Researcher: The surface this nanobody covers is a patch of helix and loop on a DUF952 domain-containing protein from a Chloroflexota bacterium.

The target sequence is: MVVHTLQTLRYGDLIYHILPRADWKTAKKTGDYRPASLESQGFIHFSRAEQVLQVAENFYSGMKDLLLLTVAVDKLKDEVRYEDLLGEGQFFPHLYGPLNLDAVVAVDQFSLDDTGKFALPQKA

The starting nanobody is: QVQLVESGGGLVQAGGSLRLSCAASGSISGIYGMGWYRQAPGKQRELVAAITYPGDTYYADSVKGRFTLSRDNAKNTVYLQMNSLKPEDTAVYYCNVKRGREYWGQGTQVTVSS

Here is the predicted structure of the unmutated complex.
């Protein structure tokens, strides 16, 4: 039996991105978001909801003044691919182009809880 | 297991420069967080500079414009170029790698005399 294709790896309508507040401020001034990975790797790293906290702990520990973007996949102008570039059986959404800001449906403070661990913000 | 080998610390006069190196060896591949922390006597360990998952760099405000972080992916090595050093930069500098687990070097002393 053939294992699932990339098309069967779509997980939901929303994807998430952690960034410093200063980078979001720059993106709002310029009209789109173009982090360094877009130039160096060809895509922007995103997370599925269940991946956000592990990404925060692995890459953003010790950083202050972070935001969490909630992005609607169906509003993106460029392609999202779910890829396992680490080879660990975990597929992450990658946006192959700049983030058009009208796809951002929420911007939340992303901070440590009272135990010193990252916590997801509550959503309405 | 991952081993981190730090080098480049030492004694330098204020205004001088040092370059720290951190080479990661062992069973580590793919994309991972690497960075530098420092701890001065009687102070909490603080993040100085890090390479983030998006391939960007973070610098603490106290070192922006003076310190530059770079990576040689072929050698799994991260460098911290420290320019315009000040006595308040005196600390033990620790290399850190995060990928599912957290790994620390033994630290290298940086001493900046006035």
């Amino acid at each position: 039996m053939v294992v699932h294709t990339l098309q069967t790896l779509r997980y939901g309508d929303l994807i998430y991105h952690i960034l410093p507040r200063a980078d979001w401020k720059t993106a709002k001034k310029t009209g789109d978001y173009r982090p360094a990975s877009l130039e160096s790797q060809g895509f922007i790293h995103f997370s599925r909801a269940e991946q956000v906290l592990q990404v925060a702990e692995n890459f953003y520990s010790g950083m202050k003044d972070l935001l969490l973007l909630t992005v609607a996949v169906d509003k993106l102008k460029d392609e999202v691919r779910y890829e396992d570039l680490l080879g660990e059986g975990q597929f992450f959404p990658h946006l192959y182009g700049p983030l058009n800001l009208d796809a951002v449906v929420a911007v939340d403070q992303f901070s440590l809880d009272d135990t010193g661990k990252f916590a997801l913000p509550q959503k309405a | 297991q991952v081993q981190l080998v730090e080098s480049g610390g030492g004694l330098v006069q204020a205004g001088g420069s040092l370059r720290l190196s951190c080479a990661a060896s062992g069973s580590i591949s793919g994309i991972y967080g690497m960075g530098w922390y420092r701890q001065a006597p009687g102070k909490q360990r603080e993040l100085v500079a890090a390479i983030t998952y998006p391939g960007d760099t973070y610098y603490a405000d106290s070192v922006k414009g003076r310190f530059t972080l770079s990576r040689d992916n072929a050698k799994n090595t991260v460098y911290l170029q420290m320019n315009s050093l000040k006595p308040e930069d005196t600390a033990v500098y620790y290399c850190n790698v995060k990928r599912g687990r957290e790994y620390w070097g033994q630290g290298t002393q940086v001493t900046v005399s006035s």

Numbering runs sequentially along each chain, without an antibody scheme. What touches what?

Modeller: The binder's Ile31 and Tyr53 rest on the target's Phe59, while its Leu47, Thr52 and Tyr58 gather around the target's Met63. Binder Arg99 forms a salt bridge with target Glu88. Every structure and outcome here is a computer prediction, with nothing measured in a lab.

Researcher: What does Asp56Asn/Tyr58Phe/Gly100Leu do?

Modeller: Predicted affinity is lower than for the start. In CDR2, Asp56 grazes the target's Ala36 and Tyr58 lies on its Met63; Gly100 in CDR3 skims its Asn58. The candidate has no reliable placement, so lost charge, lost hydroxyl and added bulk all remain possible causes.

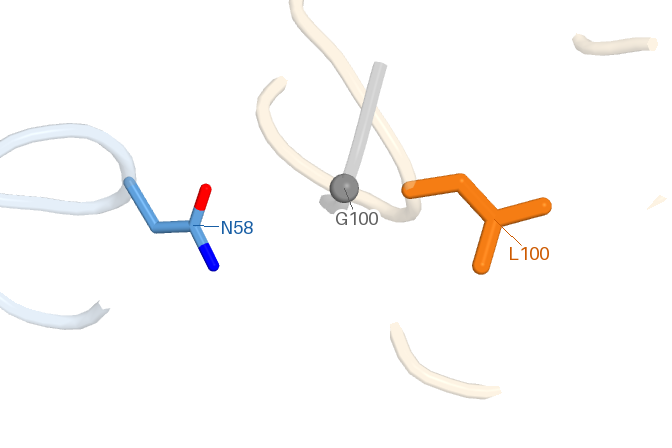
Gly100Leu is overlaid on the earlier pose beside target Asn58, with the old side chain gray, the new orange and the target blue. Here and below, any dashes link polar atoms that lie close in one sampled model; a bond that most other predictions lack is treated as absent in the text.

Researcher: And Tyr53Val/Lys98Asn?

Modeller: That is expected to be a weaker binder. Tyr53 in CDR2 covers the target's His45 and Phe59, and Lys98 in CDR3 lies along its Asn58 and Ser61. Shorter side chains may not reach, though the new pose is uncertain.

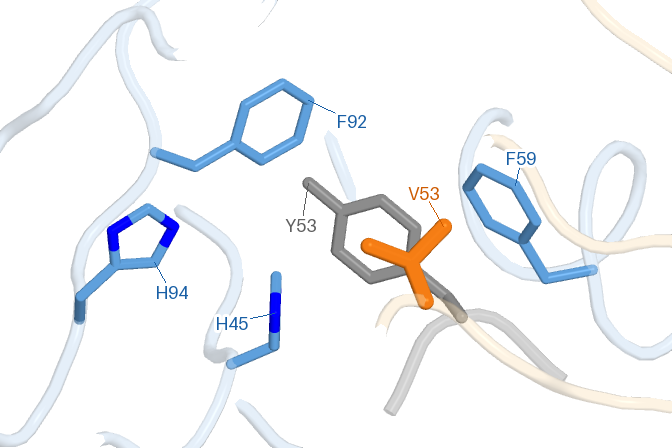
Tyr53Val is shown with target His45, Phe59, Phe92 and His94.

Researcher: What about Gly33Gln, in CDR1?

Modeller: Predicted affinity falls below the start's. Gly33 only brushes the target's Asn58 and Phe59. Glutamine adds bulk and hydrogen-bonding groups, but no dependable pose shows where they go.

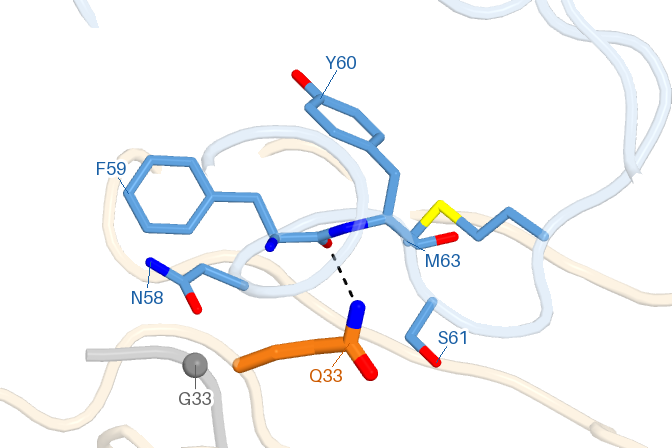
Gly33Gln is shown with target Asn58, Phe59, Ser61 and Met63.

Researcher: How does Ile31Gln/Tyr32Phe/Asp56Trp compare?

Modeller: Its predicted affinity is lower. Ile31 in CDR1 sits against the target's Phe59 and Leu86, while Tyr32 and Asp56 hardly make contact. Polar glutamine may suit that greasy spot poorly, but the edits come together and the pose is unresolved.

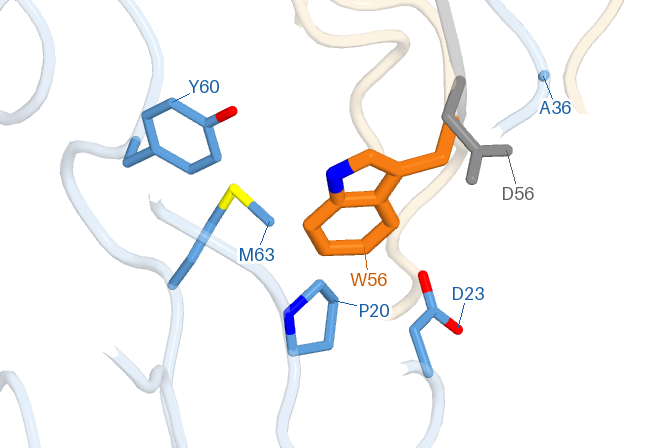
Asp56Trp is shown with target Pro20, Asp23, Ala36 and Tyr60.

Researcher: What happens with Gly55Glu?

Modeller: A weaker binder than the start is expected. Gly55 in CDR2 just reaches the target's Ala36. The loop may need glycine's flexibility, but there is no trustworthy structure to confirm that.

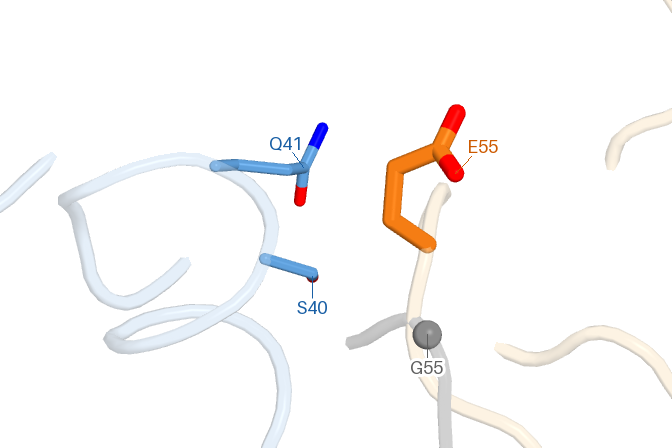
Gly55Glu is shown with target Ser40 and Gln41.

Researcher: And Tyr32Ile?

Modeller: Predicted affinity is lower again. Tyr32 in CDR1 meets the target's Phe59 only lightly, and isoleucine yields no settled pose, so the contacts don't explain the loss.

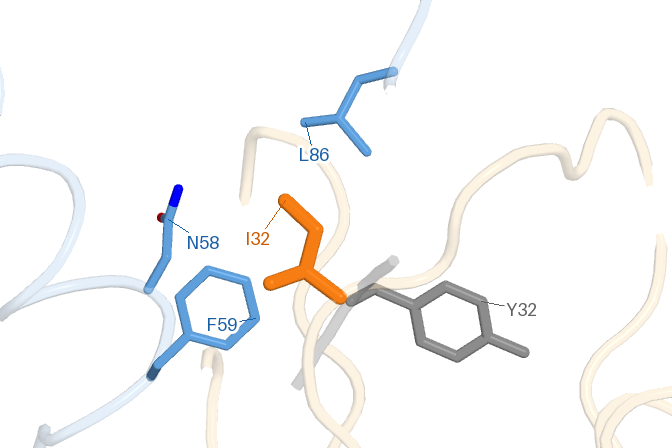
Tyr32Ile is overlaid on the earlier pose near target Asn58, Phe59 and Leu86.

Researcher: What does Pro54Phe do?

Modeller: It is expected to be a stronger binder, and becomes the running best. Pro54 in CDR2 only skirts the target's Ser37, Gln41 and His45, whereas phenylalanine nestles against His45, Phe59 and Tyr60, plausibly burying more of that aromatic surface. The binder's Asp56 also gains a hydrogen bond to target Tyr60, although its Thr52 leaves target Met63.

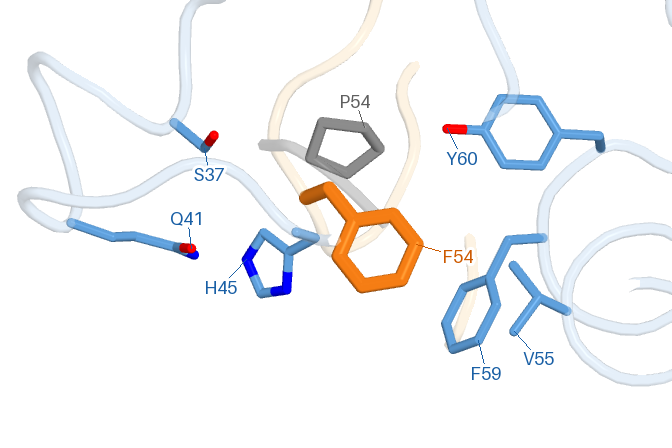
Pro54Phe is shown with target Gln41, His45, Phe59 and Tyr60.

Researcher: With Phe54 kept, what about Tyr32Phe/Tyr53His/Gly55Phe?

Modeller: Predicted affinity is lower. In the running best, Tyr32 lies on the target's Asn58 and Phe59, Tyr53 on its Phe59 and Leu86, and Gly55 at the margin. With no clear pose for the candidate, I can't single out an edit.

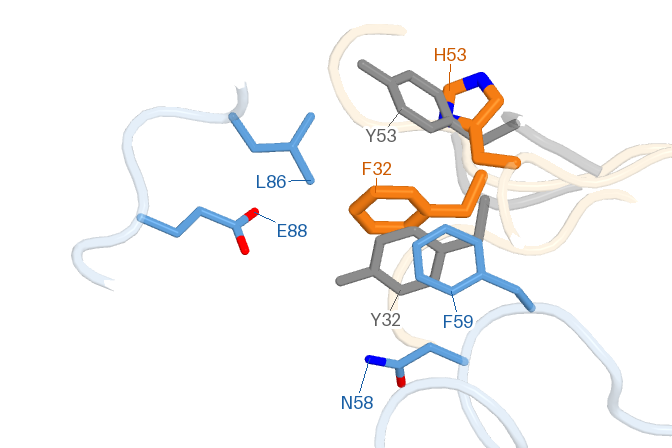
Tyr53His and Tyr32Phe are overlaid on the earlier pose near target Asn58, Phe59 and Leu86.

Researcher: And Tyr53Arg by itself?

Modeller: A much weaker binder is expected, with no convincing pose. Arginine puts a charge where a ring lay against the target's Phe59 and Leu86, which probably prefer a nonpolar partner.

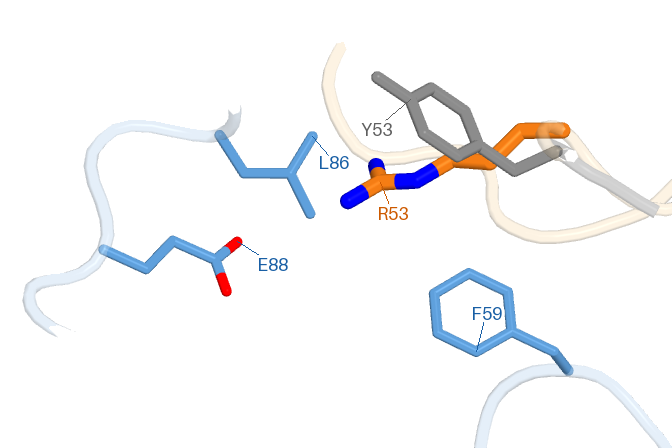
Tyr53Arg is overlaid on the earlier pose near target Phe59, Leu86 and Glu88.

Researcher: How about Tyr32Asp/Tyr53Lys/Tyr58Asn?

Modeller: Predicted affinity is far lower. Rings that cover the target's Phe59, Leu86 and Met63 give way to charged or polar groups. Lost packing is a reasonable guess, since the candidate can't be placed reliably.

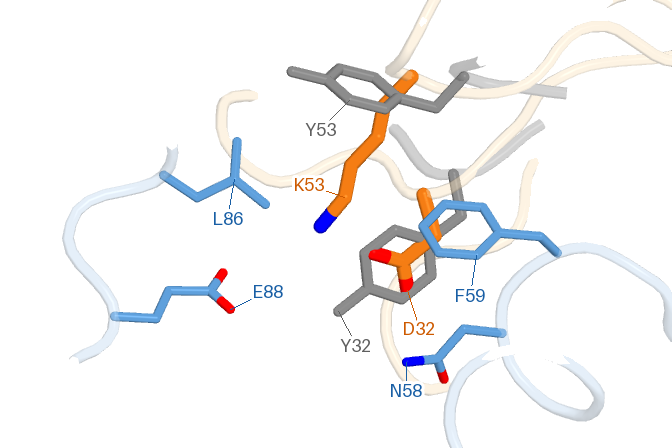
Tyr53Lys and Tyr32Asp are shown with target Asn58, Phe59, Leu86 and Glu88.

Researcher: What comes of Ile31Leu/Arg99Tyr?

Modeller: This is expected to be a far weaker binder. Neither Ile31 in CDR1 nor Arg99 in CDR3 holds a consistent contact in the running best, and the new pose is doubtful, so contacts offer no explanation.

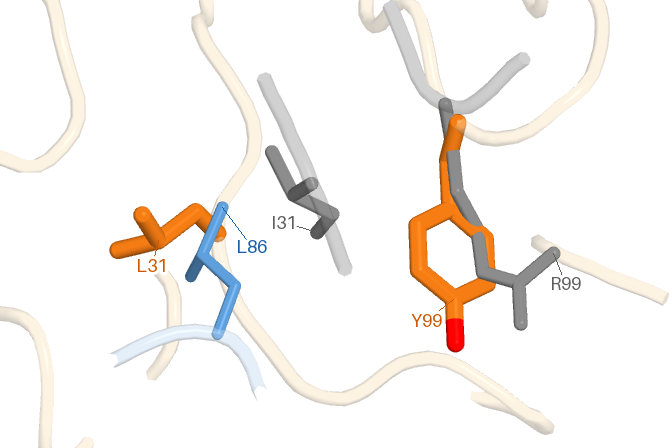
Ile31Leu and Arg99Tyr are overlaid on the earlier pose with target Leu86.

Researcher: And Tyr58Leu?

Modeller: Predicted affinity is much lower. The binder's Tyr58 spans the target's Met63 and Lys64. Leucine gives no firm pose, suggesting that hydrophobicity alone cannot replace tyrosine's shape or hydroxyl.

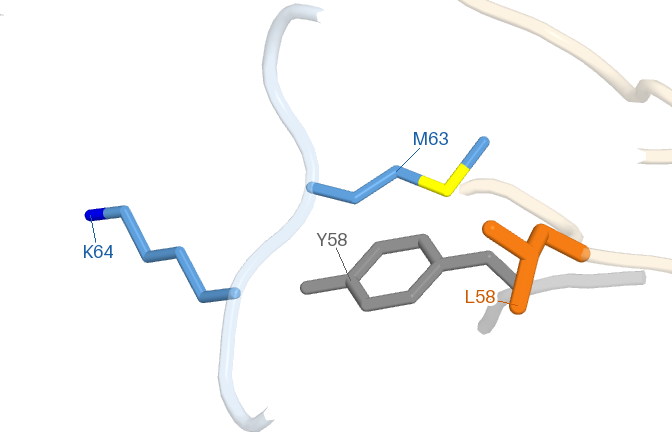
Tyr58Leu is shown with target Met63 and Lys64.

Researcher: What about Phe54Asn/Tyr58Met?

Modeller: It is expected to be a weaker binder. Small, polar asparagine replaces the ring against the target's His45, Phe59 and Tyr60, and methionine replaces the one against its Met63. Either could be responsible, and the pose is uncertain.

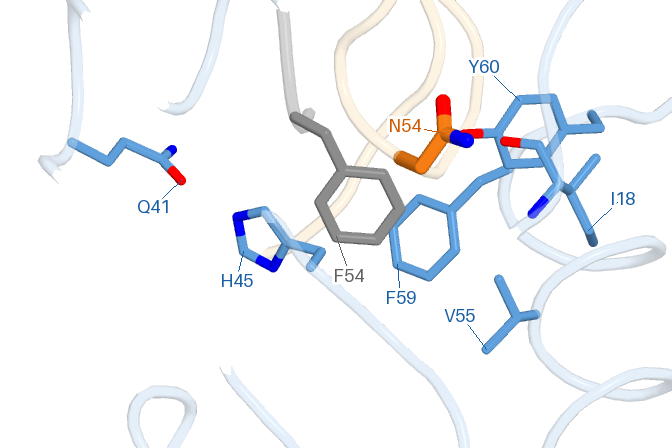
Phe54Asn is overlaid on the earlier pose near target His45, Val55, Phe59 and Tyr60.

Researcher: How does Tyr32Lys/Gly33Gln fare?

Modeller: Predicted affinity is far higher, making this the running best. Lys32 keeps tyrosine's contacts with the target's Asn58 and Phe59 and adds a salt bridge to its Glu88. Gly33 has no steady partner, but Gln33 hydrogen-bonds to the target backbone at Phe59 and Ser61. Gly33Gln alone lowers the starting design's predicted affinity, so any benefit from it probably depends on Lys32, Phe54 or both.

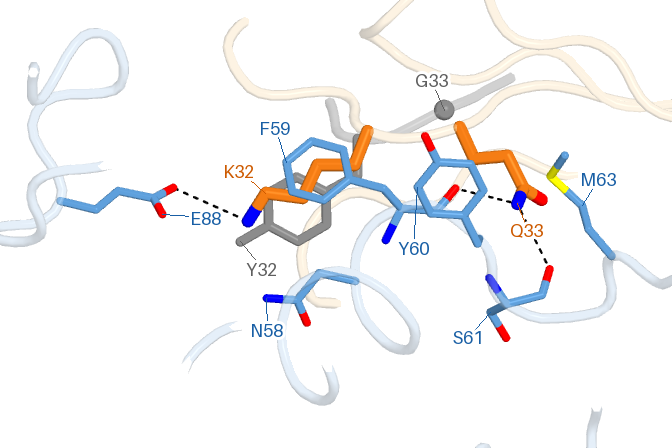
Tyr32Lys and Gly33Gln are shown with target Asn58, Phe59, Ser61 and Glu88.

Researcher: Carrying those forward, what about Thr52Asn/Tyr53Leu/Phe54Trp?

Modeller: Predicted affinity is about the same, so the running best stays. In CDR2, Asn52 trades threonine's packing on the target's Tyr60 and Met63 for contact with Phe59, including a hydrogen bond to its backbone, which Gln33 gives up. Leu53 keeps target Phe59 but loses Leu86, and Trp54 keeps His45, Val55 and Phe59 but loses Tyr60. Gains and losses may cancel.

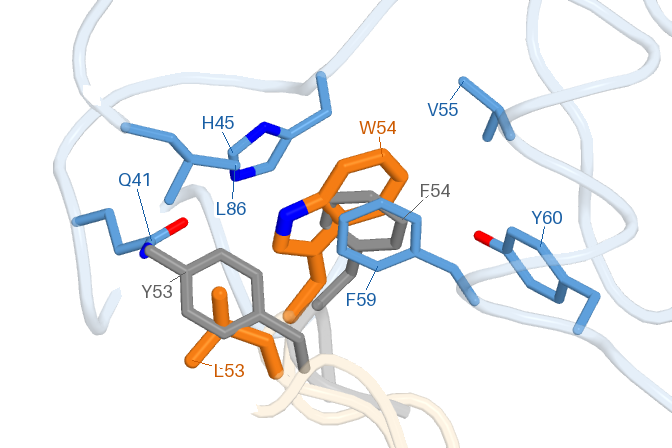
Phe54Trp and Tyr53Leu are shown with target His45, Val55, Phe59, Tyr60 and Leu86.

Researcher: And Thr52Asn/Phe54Met/Asp56Gln?

Modeller: A stronger binder is expected, and it becomes the running best. Asn52 again takes over the bond to the target's Phe59 backbone. Flexible Met54 loses target Val55 but retains His45, Phe59 and Tyr60. Asp56 sits near the target's like-charged Asp23; neutral Gln56 removes that likely repulsion, keeps the hydrogen bond to Tyr60 and adds one to the Ile18 backbone. No edit is isolated, so the credit is shared.

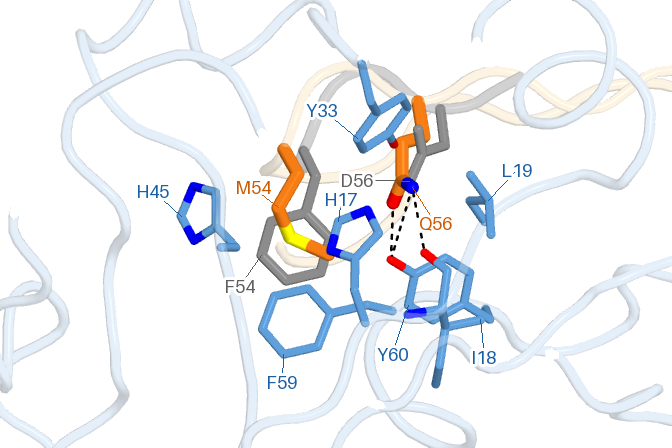
Phe54Met and Asp56Gln are shown with target Ile18, His45, Phe59 and Tyr60.

Researcher: From there, what does Gln33Thr/Asn52Val do?

Modeller: Predicted affinity is far lower. Thr33 bonds to the target's Phe59 backbone, but Gln33's hold on Ser61 and Met63 is gone. Val52 touches target Phe59, Tyr60 and Met63, yet its side chain cannot hydrogen-bond as asparagine's does. The binder's Lys98 also loses its bond to the target's Glu57 backbone. Extra packing apparently fails to replace the amides' bonding.

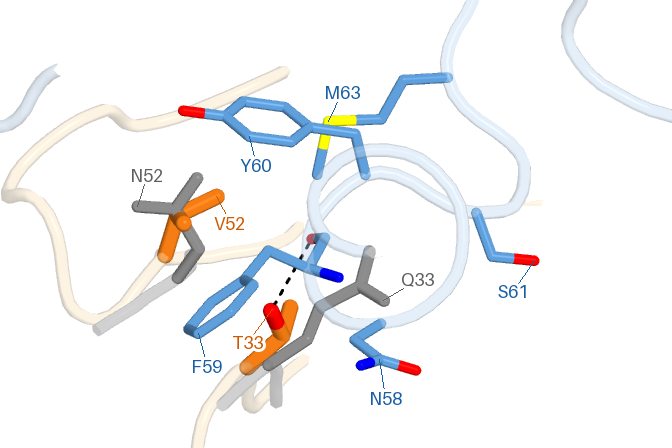
Gln33Thr and Asn52Val are shown with target Phe59, Tyr60, Ser61 and Met63.

Researcher: Which design is best overall?

Modeller: The one carrying Tyr32Lys/Gly33Gln/Thr52Asn/Phe54Met/Asp56Gln, with Phe54 itself having replaced the original proline. Its predicted affinity is far higher than the start's, and its modelled interface is confident.

Its sequence is: QVQLVESGGGLVQAGGSLRLSCAASGSISGIKQMGWYRQAPGKQRELVAAINYMGQTYYADSVKGRFTLSRDNAKNTVYLQMNSLKPEDTAVYYCNVKRGREYWGQGTQVTVSS

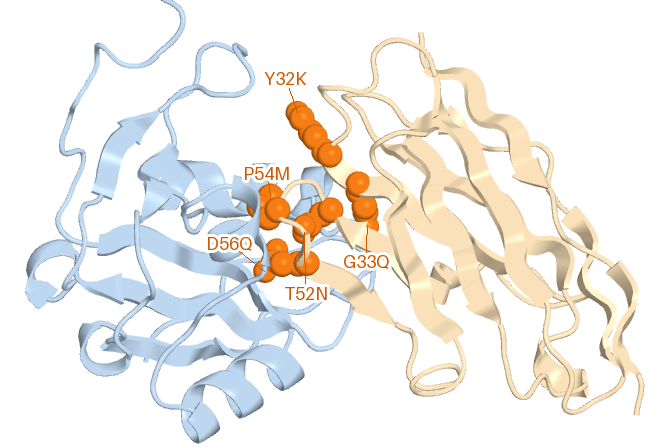
The final complex has the target pale blue, the binder pale orange and the side chains that differ from the start as orange spheres.

Researcher: So what does this target want from a binder?

Modeller: The predictions favor covering the target's His45, Phe59 and Tyr60 with a sizeable nonpolar side chain at binder position 54, such as methionine or phenylalanine. They favor tyrosine at 53 against Phe59 and Leu86, and tyrosine at 58 with framework Leu47 around Met63.

Around that core, they favor amides at 33, 52 and 56, bonding to the target backbone at Ser61, Phe59 and Ile18 respectively, with lysine at 32 near Glu88 and at 98 near Glu57. The changes at 32, 33, 52 and 56 are supported only in combination. They disfavor positive charge at 53, leucine at 58, glutamate in place of Gly55, and exchanging the amides at 33 and 52 together for short, branched side chains.